# Shaping a minibinder against TsaE

The target is the tRNA threonylcarbamoyladenosine biosynthesis protein TsaE from Geobacteraceae: MKELISESNMSTFECGLKLGELLAPGDFVALVGELGAGKTQFVKGIAQGLCVSSDEPVCSPSYTILNIHQGRIPLYHFDLYRLADARQVSELGFDEYFFGTGAAVVEWADRLGSLLPQDNLTVFFNVESAERRKLCFQPTGSRSSELLRRLAAVLP

The starting design is a 64-residue minibinder: DPLEAVLEQAEAVARALRRRGIRPTYTVRVQPGPDPDDLIVRVRFRSNNPDVQIIQIFLLPRRR

Co-folded model of the target and the binder:
């Protein structure tokens, strides 16, 4: 597990950017934290690191479940805030994106329960002050551990 | 109305792209969801810039 203190929205964005540069097909990143903790800013960074066009808005509008962007690999940006039942993910076939040709980045991933991939990188966002966030990175398997090792080598 | 909110959001995305000089089109497909009261709404954006390709999928799990 690794901790990073972010002192600004730009620092949170830059951390996401470094992660996005490293993502490979089949990687799963779980984002956990309260509303306004920096999750979407982090996803904006990831999108840039994946070379998603800067003209594409990266956002999480009301009722959205999945936004798909094209970069050097597809970005599957989920927001599960409104998910009432994790089985809806399987019934809609969305779980295929967790192991597919792109990278899955999932806000509110704690809503997945047993559908959460065993090997994932979880990022916990804790609000410490108006501008300050603590990001805690927790890998759960060999793939996510290697991803975190590479990320840690390029973070301050 | 949830569907109207989704359509308004789709138009807002199109306006944002137009402000950047891009000429987008988007299609909206509405399907029944897994539960009787749910809708799945798929919005696909295309444009004269082939690097801009966005798919948004919405689950409208409650109707009023």
């Amino acid at each position: 597990m690794k901790e990073l203190i972010s002192e600004s929205n730009m620092s949170t964005f830059e951390c996401g950017l470094k992660l996005g540069e490293l993502l490979a097909p089949g990687d799963f990143v779980a984002l956990v934290g309260e509303l306004g903790a920096g999750k979407t800013q982090f996803v904006k960074g990831i999108a840039q690191g994946l070379c998603v066009s800067s003209d594409e808005p990266v956002c999480s509008p009301s009722y959205t479940i999945l936004n798909i962007h094209q970069g050097r690999i597809p970005l599957y940006h989920f927001d599960l805030y409104r998910l009432a039942d994790a089985r809806q993910v399987s019934e809609l076939g969305f779980d295929e994106y967790f192991f597919g040709t792109g990278a899955a980045v999932v806000e509110w991933a704690d809503r997945l329960g047993s559908l959460l991939p065993q090997d994932n990188l979880t990022v916990f966002f804790n609000v410490e002050s108006a501008e300050r966030r603590k990001l805690c990175f927790q890998p759960t398997g060999s793939r996510s551990s290697e991803l975190l090792r590479r990320l840690a080598a390029v973070l301050p | 109305d949830p569907l109207e909110a989704v359509l308004e959001q789709a138009e807002a995305v199109a306006r944002a792209l137009r402000r950047r000089g891009i000429r987008p089109t988007y299609t909206v497909r509405v399907q029944p969801g897994p539960d009787p009261d749910d809708l799945i709404v798929r919005v696909r954006f295309r444009s004269n810039n082939p690097d801009v390709q966005i798919i948004q999928i919405f689950l409208l799990p409650r109707r009023r």

The site comprises a target loop spanning S53 to T64, a strand from I65 to Q70, and the helical residues Q88, E91, L92 and F94. The binder's third strand pairs with the target's backbone, flanked by contacts from its first helix, second strand and loops. All structures and binding effects described here are computed, not measured.

## Trial 1: Q9R

Predicted affinity with Q9R declines from that of the starting design. In the binder's first helix, both glutamine and arginine rest against target P61, whose ring offers no partner for a charge. Elsewhere, binder L17 reaches target D55, while binder Q56 loses its hydrogen bond to target N67. The unpaired charge may be the cost.

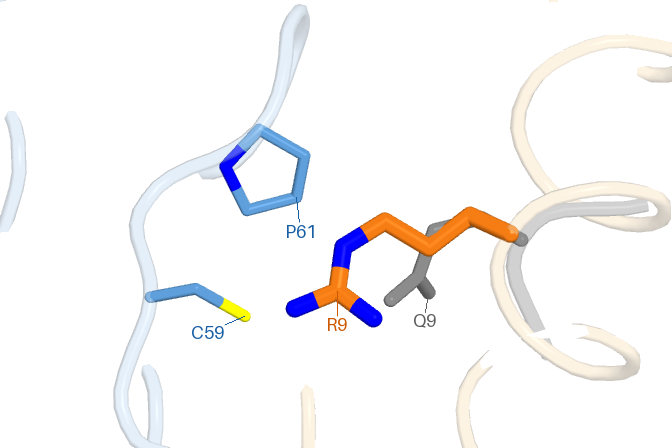
Q9R beside target C59 and P61, with the old side chain gray, the new one orange and target residues blue. Here and below, any dashes link polar atoms that lie close in one sampled model; some don't hold up in repeat predictions, and the text doesn't count them.

## Trial 2: L60Y

The L60Y variant is predicted to perform on par with the starting design. Tyrosine in the third strand lies against target Y63 as leucine does, although binder P2 loses touch with that residue. The aromatic ring brings no evident advantage.

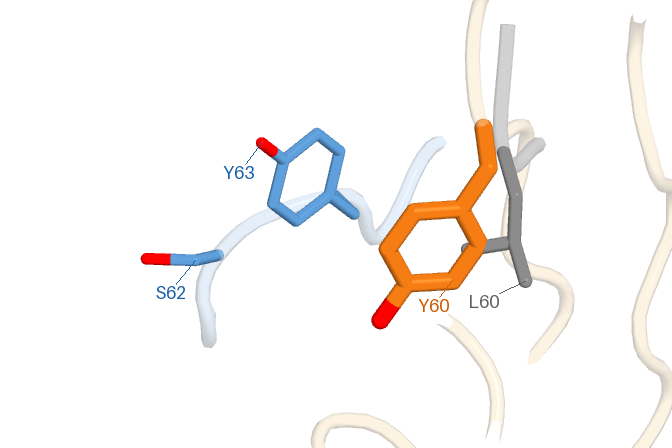
L60Y with target S62 and Y63.

## Trial 3: I57R

I57R greatly hinders predicted binding. This third-strand position keeps its backbone hydrogen bonds to target I65 and L66 and its contact with L66 and F94, while binder Q56 again loses its bond to target N67. Placing a charge among hydrophobic side chains probably carries a heavy desolvation penalty.

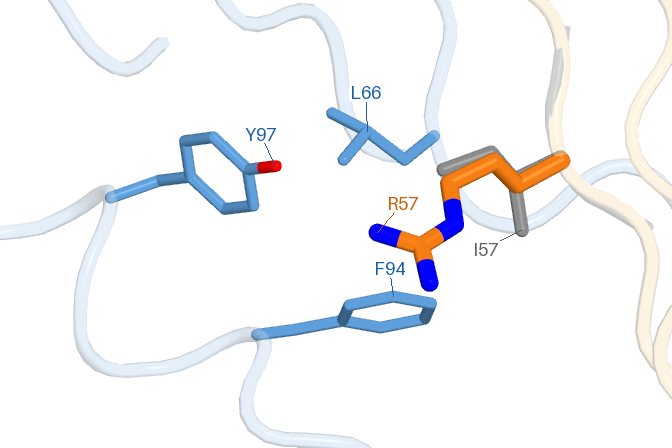
I57R with target L66, F94 and Y97.

## Trial 4: I54Q

With I54Q, computed affinity improves. Isoleucine in this binder loop simply leans on target E56 and P57. Glutamine touches E56 and H69 and hydrogen-bonds to N67 and the P57 backbone, while its own backbone bonds to E56. This closer engagement plausibly explains the gain. Binder L17 also reaches target D55, and the bond from binder Q56 to N67 disappears, so that loss need not be damaging. I54Q is carried forward.

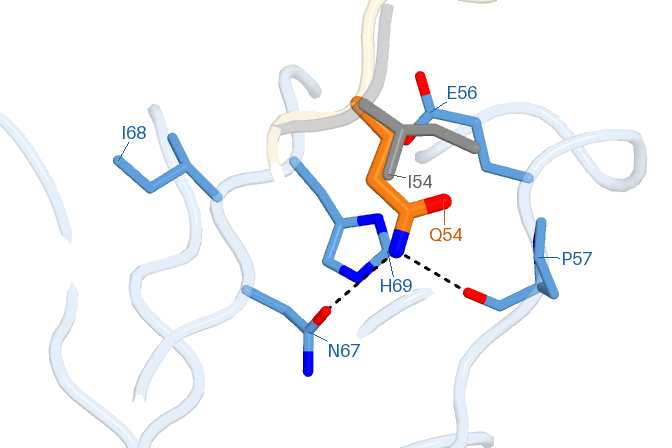
I54Q with target E56, P57, N67 and H69.

## Trial 5: Q54E

In the model, the Q54E variant performs worse than the best design so far. Glutamate still meets target H69 but forfeits the hydrogen bonds and brings a negative charge close to target E56. Since it matches glutamine in size, repulsion and the missing amide donor are likely causes.

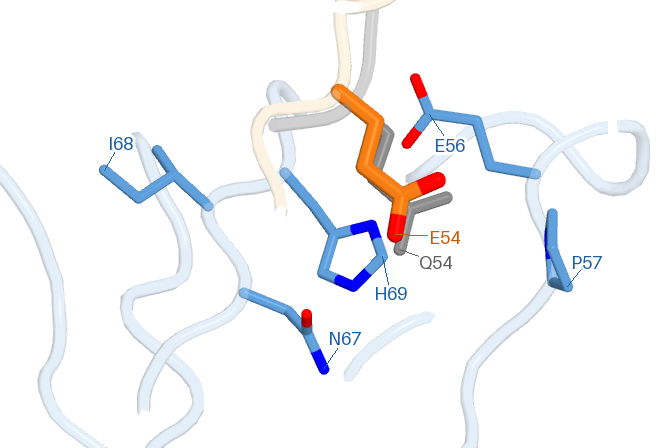
Q54E with target E56, P57, N67 and H69.

## Trial 6: R20E + D38R

Together, R20E + D38R hinder predicted binding. In the first helix, R20 forms a salt bridge with target D55, whereas glutamate finds no stable partner. On the second strand, either residue at 38 only grazes target Q88, and binder P34 loses contact with target E91. An acid near D55 is a plausible liability, but the two effects cannot be separated.

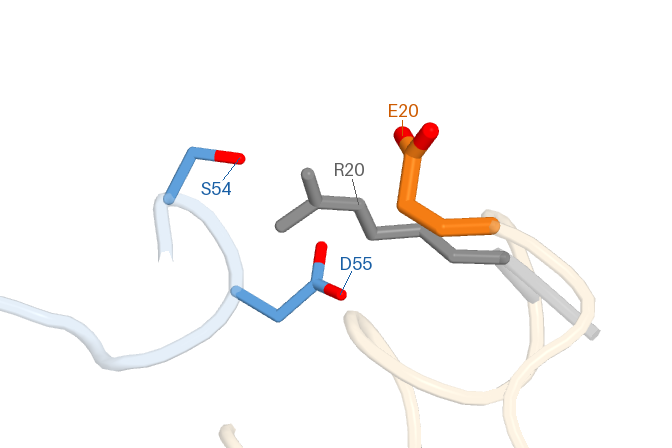
R20E with target S54 and D55.

## Trial 7: P2A

P2A leaves predicted affinity about level with the best design so far. Alanine at the start of the first helix touches target Y63 just as proline does, suggesting that the proline ring is dispensable.

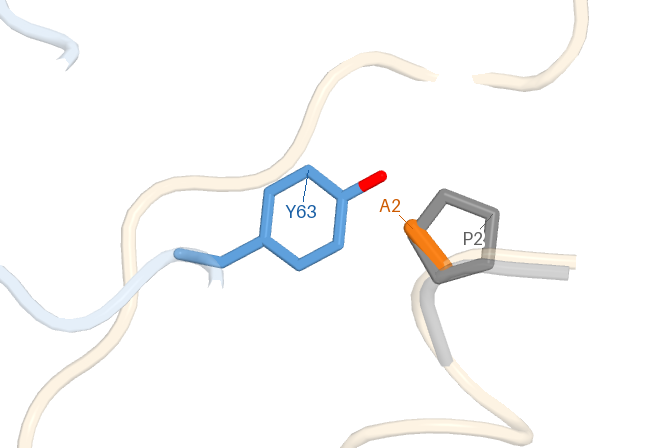
P2A with target Y63.

## Trial 8: Q9V + P61H

The Q9V + P61H variant is predicted to perform far worse. Beforehand, binder Q9 in the first helix meets target P61, and the binder's own P61, in the third strand, meets target Y63. The variant yields no reliable bound arrangement, so neither its contacts nor the responsible replacement can be identified.

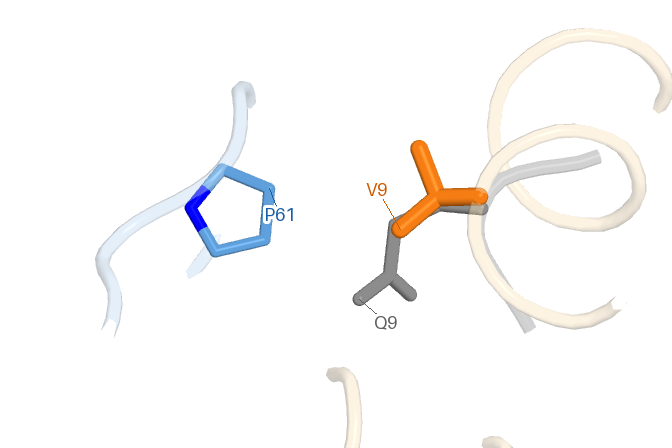
Q9V near target P61, with the variant superimposed on the earlier design's pose.

## Trial 9: R20A + Q53T

R20A + Q53T is roughly neutral for computed binding. Alanine gives up the salt bridge and only brushes target D55. Threonine in the binder loop keeps the backbone hydrogen bond to target E56 but no longer reaches Q70. Unless the replacements offset each other, neither lost contact is essential.

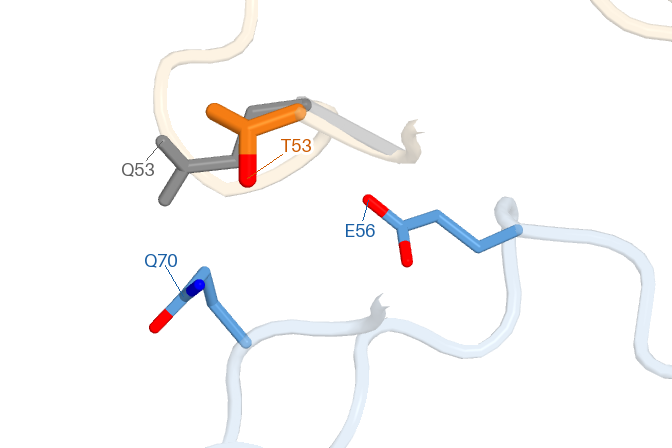
Q53T with target E56 and Q70.

## Trial 10: D38F

Predicted affinity falls with D38F. Like aspartate, phenylalanine makes only marginal contact with target Q88, and binder Q54 loses its backbone bond to target E56. The ring apparently finds no hydrophobic surface to cover, though the local contacts do little to explain the decline.

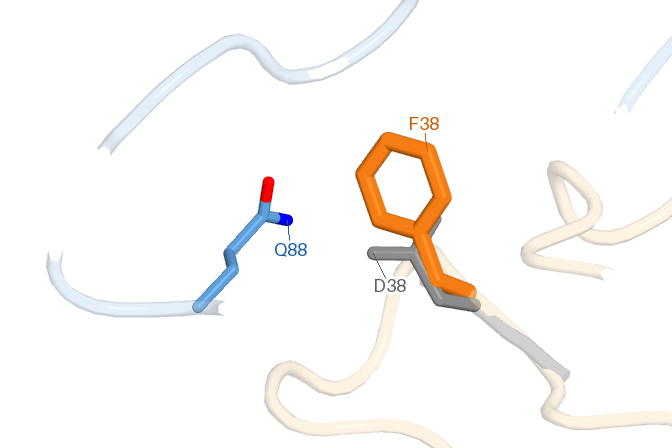
D38F with target Q88.

## Trial 11: V52A

The V52A variant is modelled as comparable to the best design so far. Both loop residues merely skim target S53, D55 and E56. Binder L17, N49 and F58 gain contacts with target P57, S53 and P61, respectively, while binder Q54 loses its backbone bond to E56. Valine seems to contribute little here.

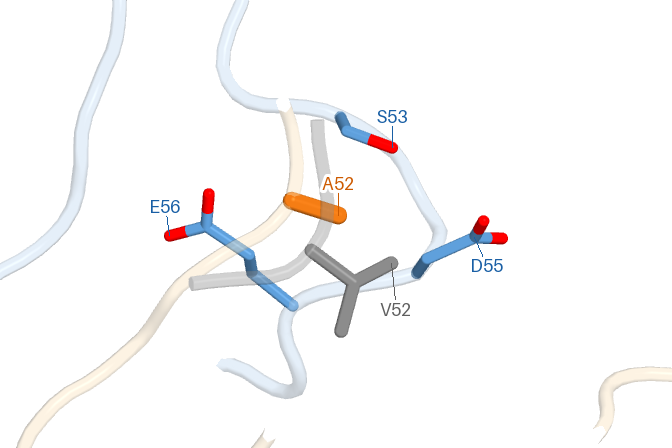
V52A with target S53, D55 and E56.

## Trial 12: R20K

R20K helps predicted binding. Lysine preserves the salt bridge to target D55, although it lacks arginine's additional packing there. A compact positive group suits an aspartate, but the contacts do not show why it outperforms arginine. R20K joins Q54 in the best design so far.

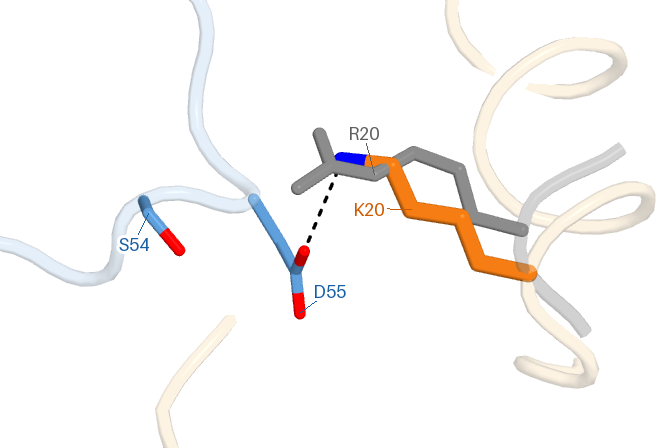
R20K with target S54 and D55.

## Trial 13: P34M + Q56G

Computed affinity drops sharply with P34M + Q56G. Proline in the binder loop sits against target Q88, E91 and L92; methionine instead meets R87 and E91, with a backbone bond to E91. Position 56 in the third strand has little target contact either way, but binder Q54 loses its packing with P57 and its bond to N67. Removing proline and introducing glycine can each loosen a backbone, so either may contribute.

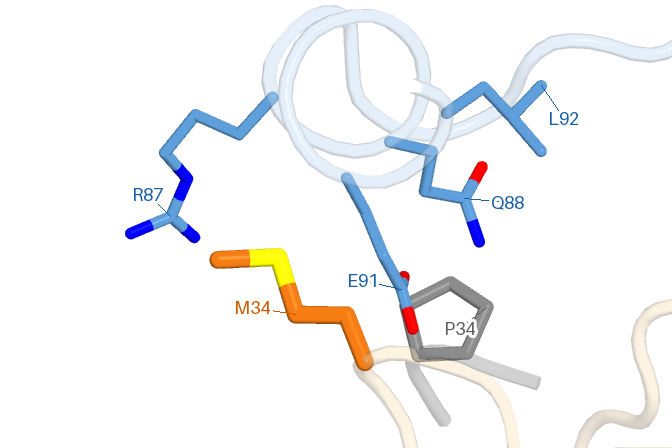
P34M with target R87, Q88, E91 and L92.

## Trial 14: F58L

The F58L variant fares far worse in the prediction. Leucine in the third strand still touches target Y63 and T64, yet binder Q54 loses its contacts with target E56 and its bond to the P57 backbone. The larger, flat ring may hold the binder in a position that supports those interactions.

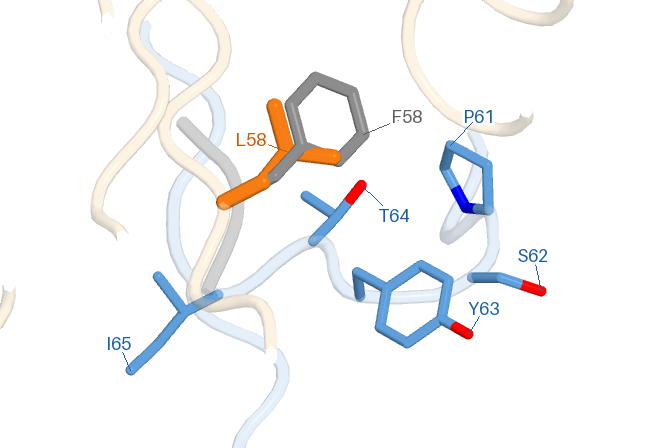
F58L with target P61, Y63 and T64.

## Trial 15: D51K

D51K has essentially no effect on predicted binding. Either loop residue makes only glancing contact with target S53 and E56, probably too remote for the charge reversal to matter.

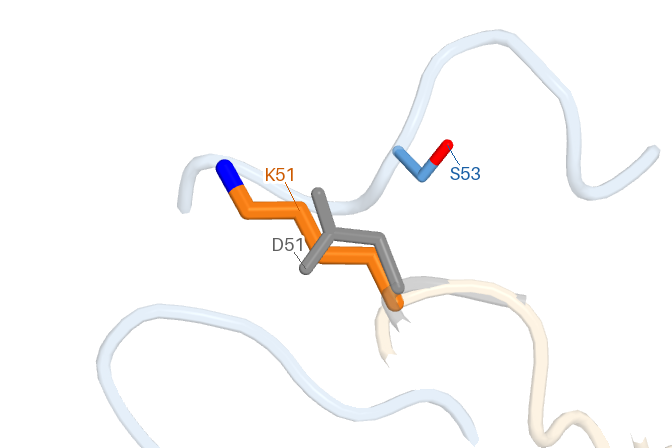
D51K with target S53.

## Trial 16: Q53H + L59I

Predicted affinity declines with Q53H + L59I. Histidine retains the loop's backbone bond to target E56 but loses Q70. Isoleucine keeps the strand's backbone bond to target Y63 and its contact with I65, and adds L92. Binder D38 gains a hydrogen bond to target Q88, while binder P34 loses Q88 and binder Q54 its backbone bond to E56. The new contacts evidently do not compensate, and neither replacement can be singled out.

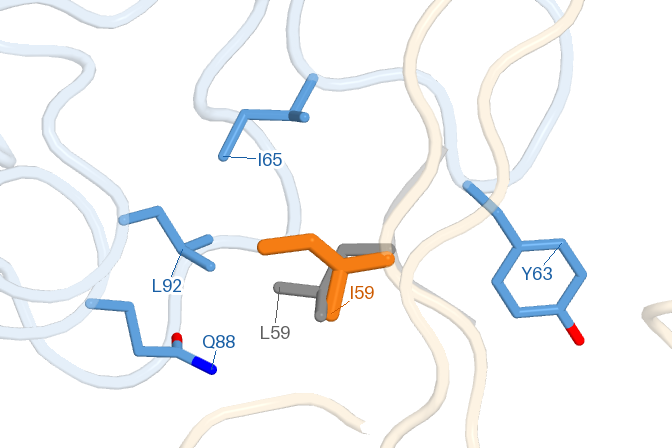
L59I with target Y63, I65, Q88 and L92.

## Trial 17: V52I + Q54L

The V52I + Q54L variant is predicted to outperform the best design so far. Isoleucine settles against target D55 and E56, which valine only skims. Leucine surrenders glutamine's side-chain hydrogen bonds but keeps the backbone bond to E56 and contact with E56, P57 and H69. Binder K20 now nestles against D55, D38 bonds to target Q88, and F58 reaches target P61. Closer packing may outweigh the lost bonds, although the credit belongs to the pair. Both are carried forward.

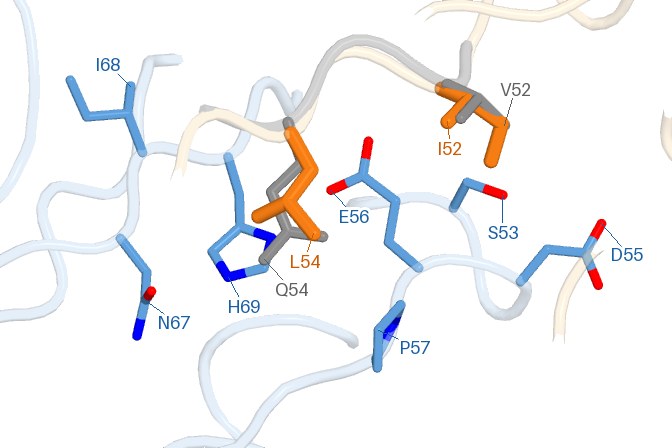
V52I and Q54L with target D55, E56, P57 and H69.

## Trial 18: P2A + L54Y

P2A + L54Y weakens computed binding. Alanine again maintains contact with target Y63. Tyrosine meets target E56, P57 and H69 but loses the backbone bond to E56, and binder K20 lies less closely against D55. Because P2A alone is neutral in trial 7, the bulky tyrosine is the likelier cause.

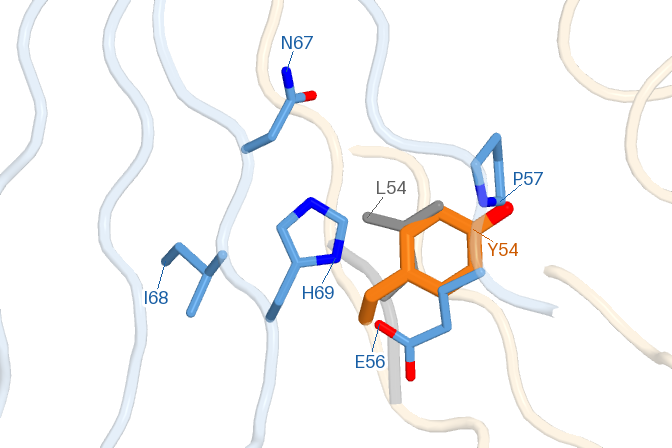
L54Y with target E56, P57 and H69.

## Trial 19: I22H + N49H

With I22H + N49H, predicted affinity shows no clear departure from the best design so far. Both are loop positions. H22 keeps isoleucine's contact with target D55 and adds a hydrogen bond, while H49 loses asparagine's faint touch on D55. The new bond may only repay the cost of desolvating its partners.

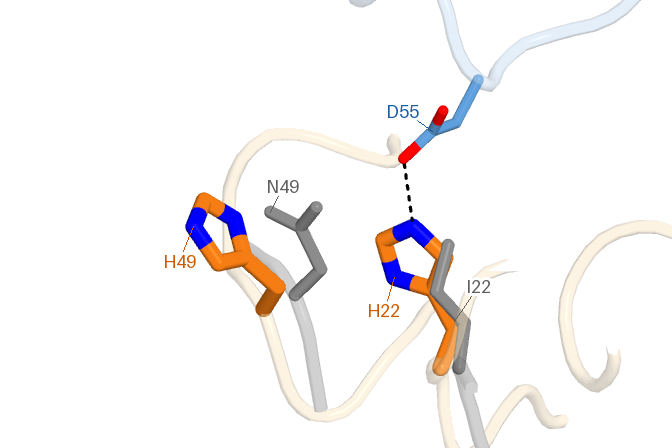
I22H and N49H with target D55.

## What the predictions favor

The best design overall comes from trial 17 and differs from the start by R20K + V52I + I54L: DPLEAVLEQAEAVARALRRKGIRPTYTVRVQPGPDPDDLIVRVRFRSNNPDIQLIQIFLLPRRR

Its interface is modelled with confidence, and its predicted binding is far better than the starting design's.

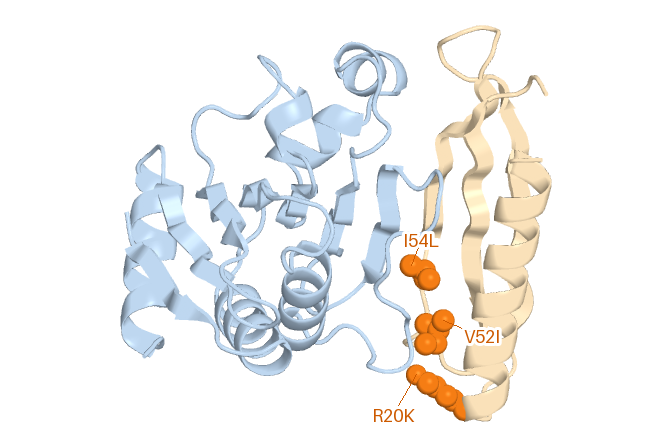
The final complex, with the target pale blue, the binder pale orange and side chains that differ from the start as orange spheres.

The predictions favor a binder strand whose backbone, at positions 55, 57 and 59, pairs with target Y63, I65, L66 and I68. Binder 57 should stay hydrophobic against target L66 and F94, and binder 58 does much better with phenylalanine than leucine beside target Y63 and T64.

At binder 54, facing target E56, P57 and H69, they favor an uncharged, medium-sized side chain that permits the backbone bond to E56: glutamine, or leucine together with I52. Lysine is the preferred partner for target D55 at binder 20, although that salt bridge appears dispensable. Binder positions 2, 51 and 60 tolerate the replacements tried.

The predictions disfavor arginine at binder 9 or 57, glutamate and probably tyrosine at 54, and phenylalanine at 38. Binder Q9, P34, Q56 and P61 are best retained, since paired replacements involving them are predicted to be very costly.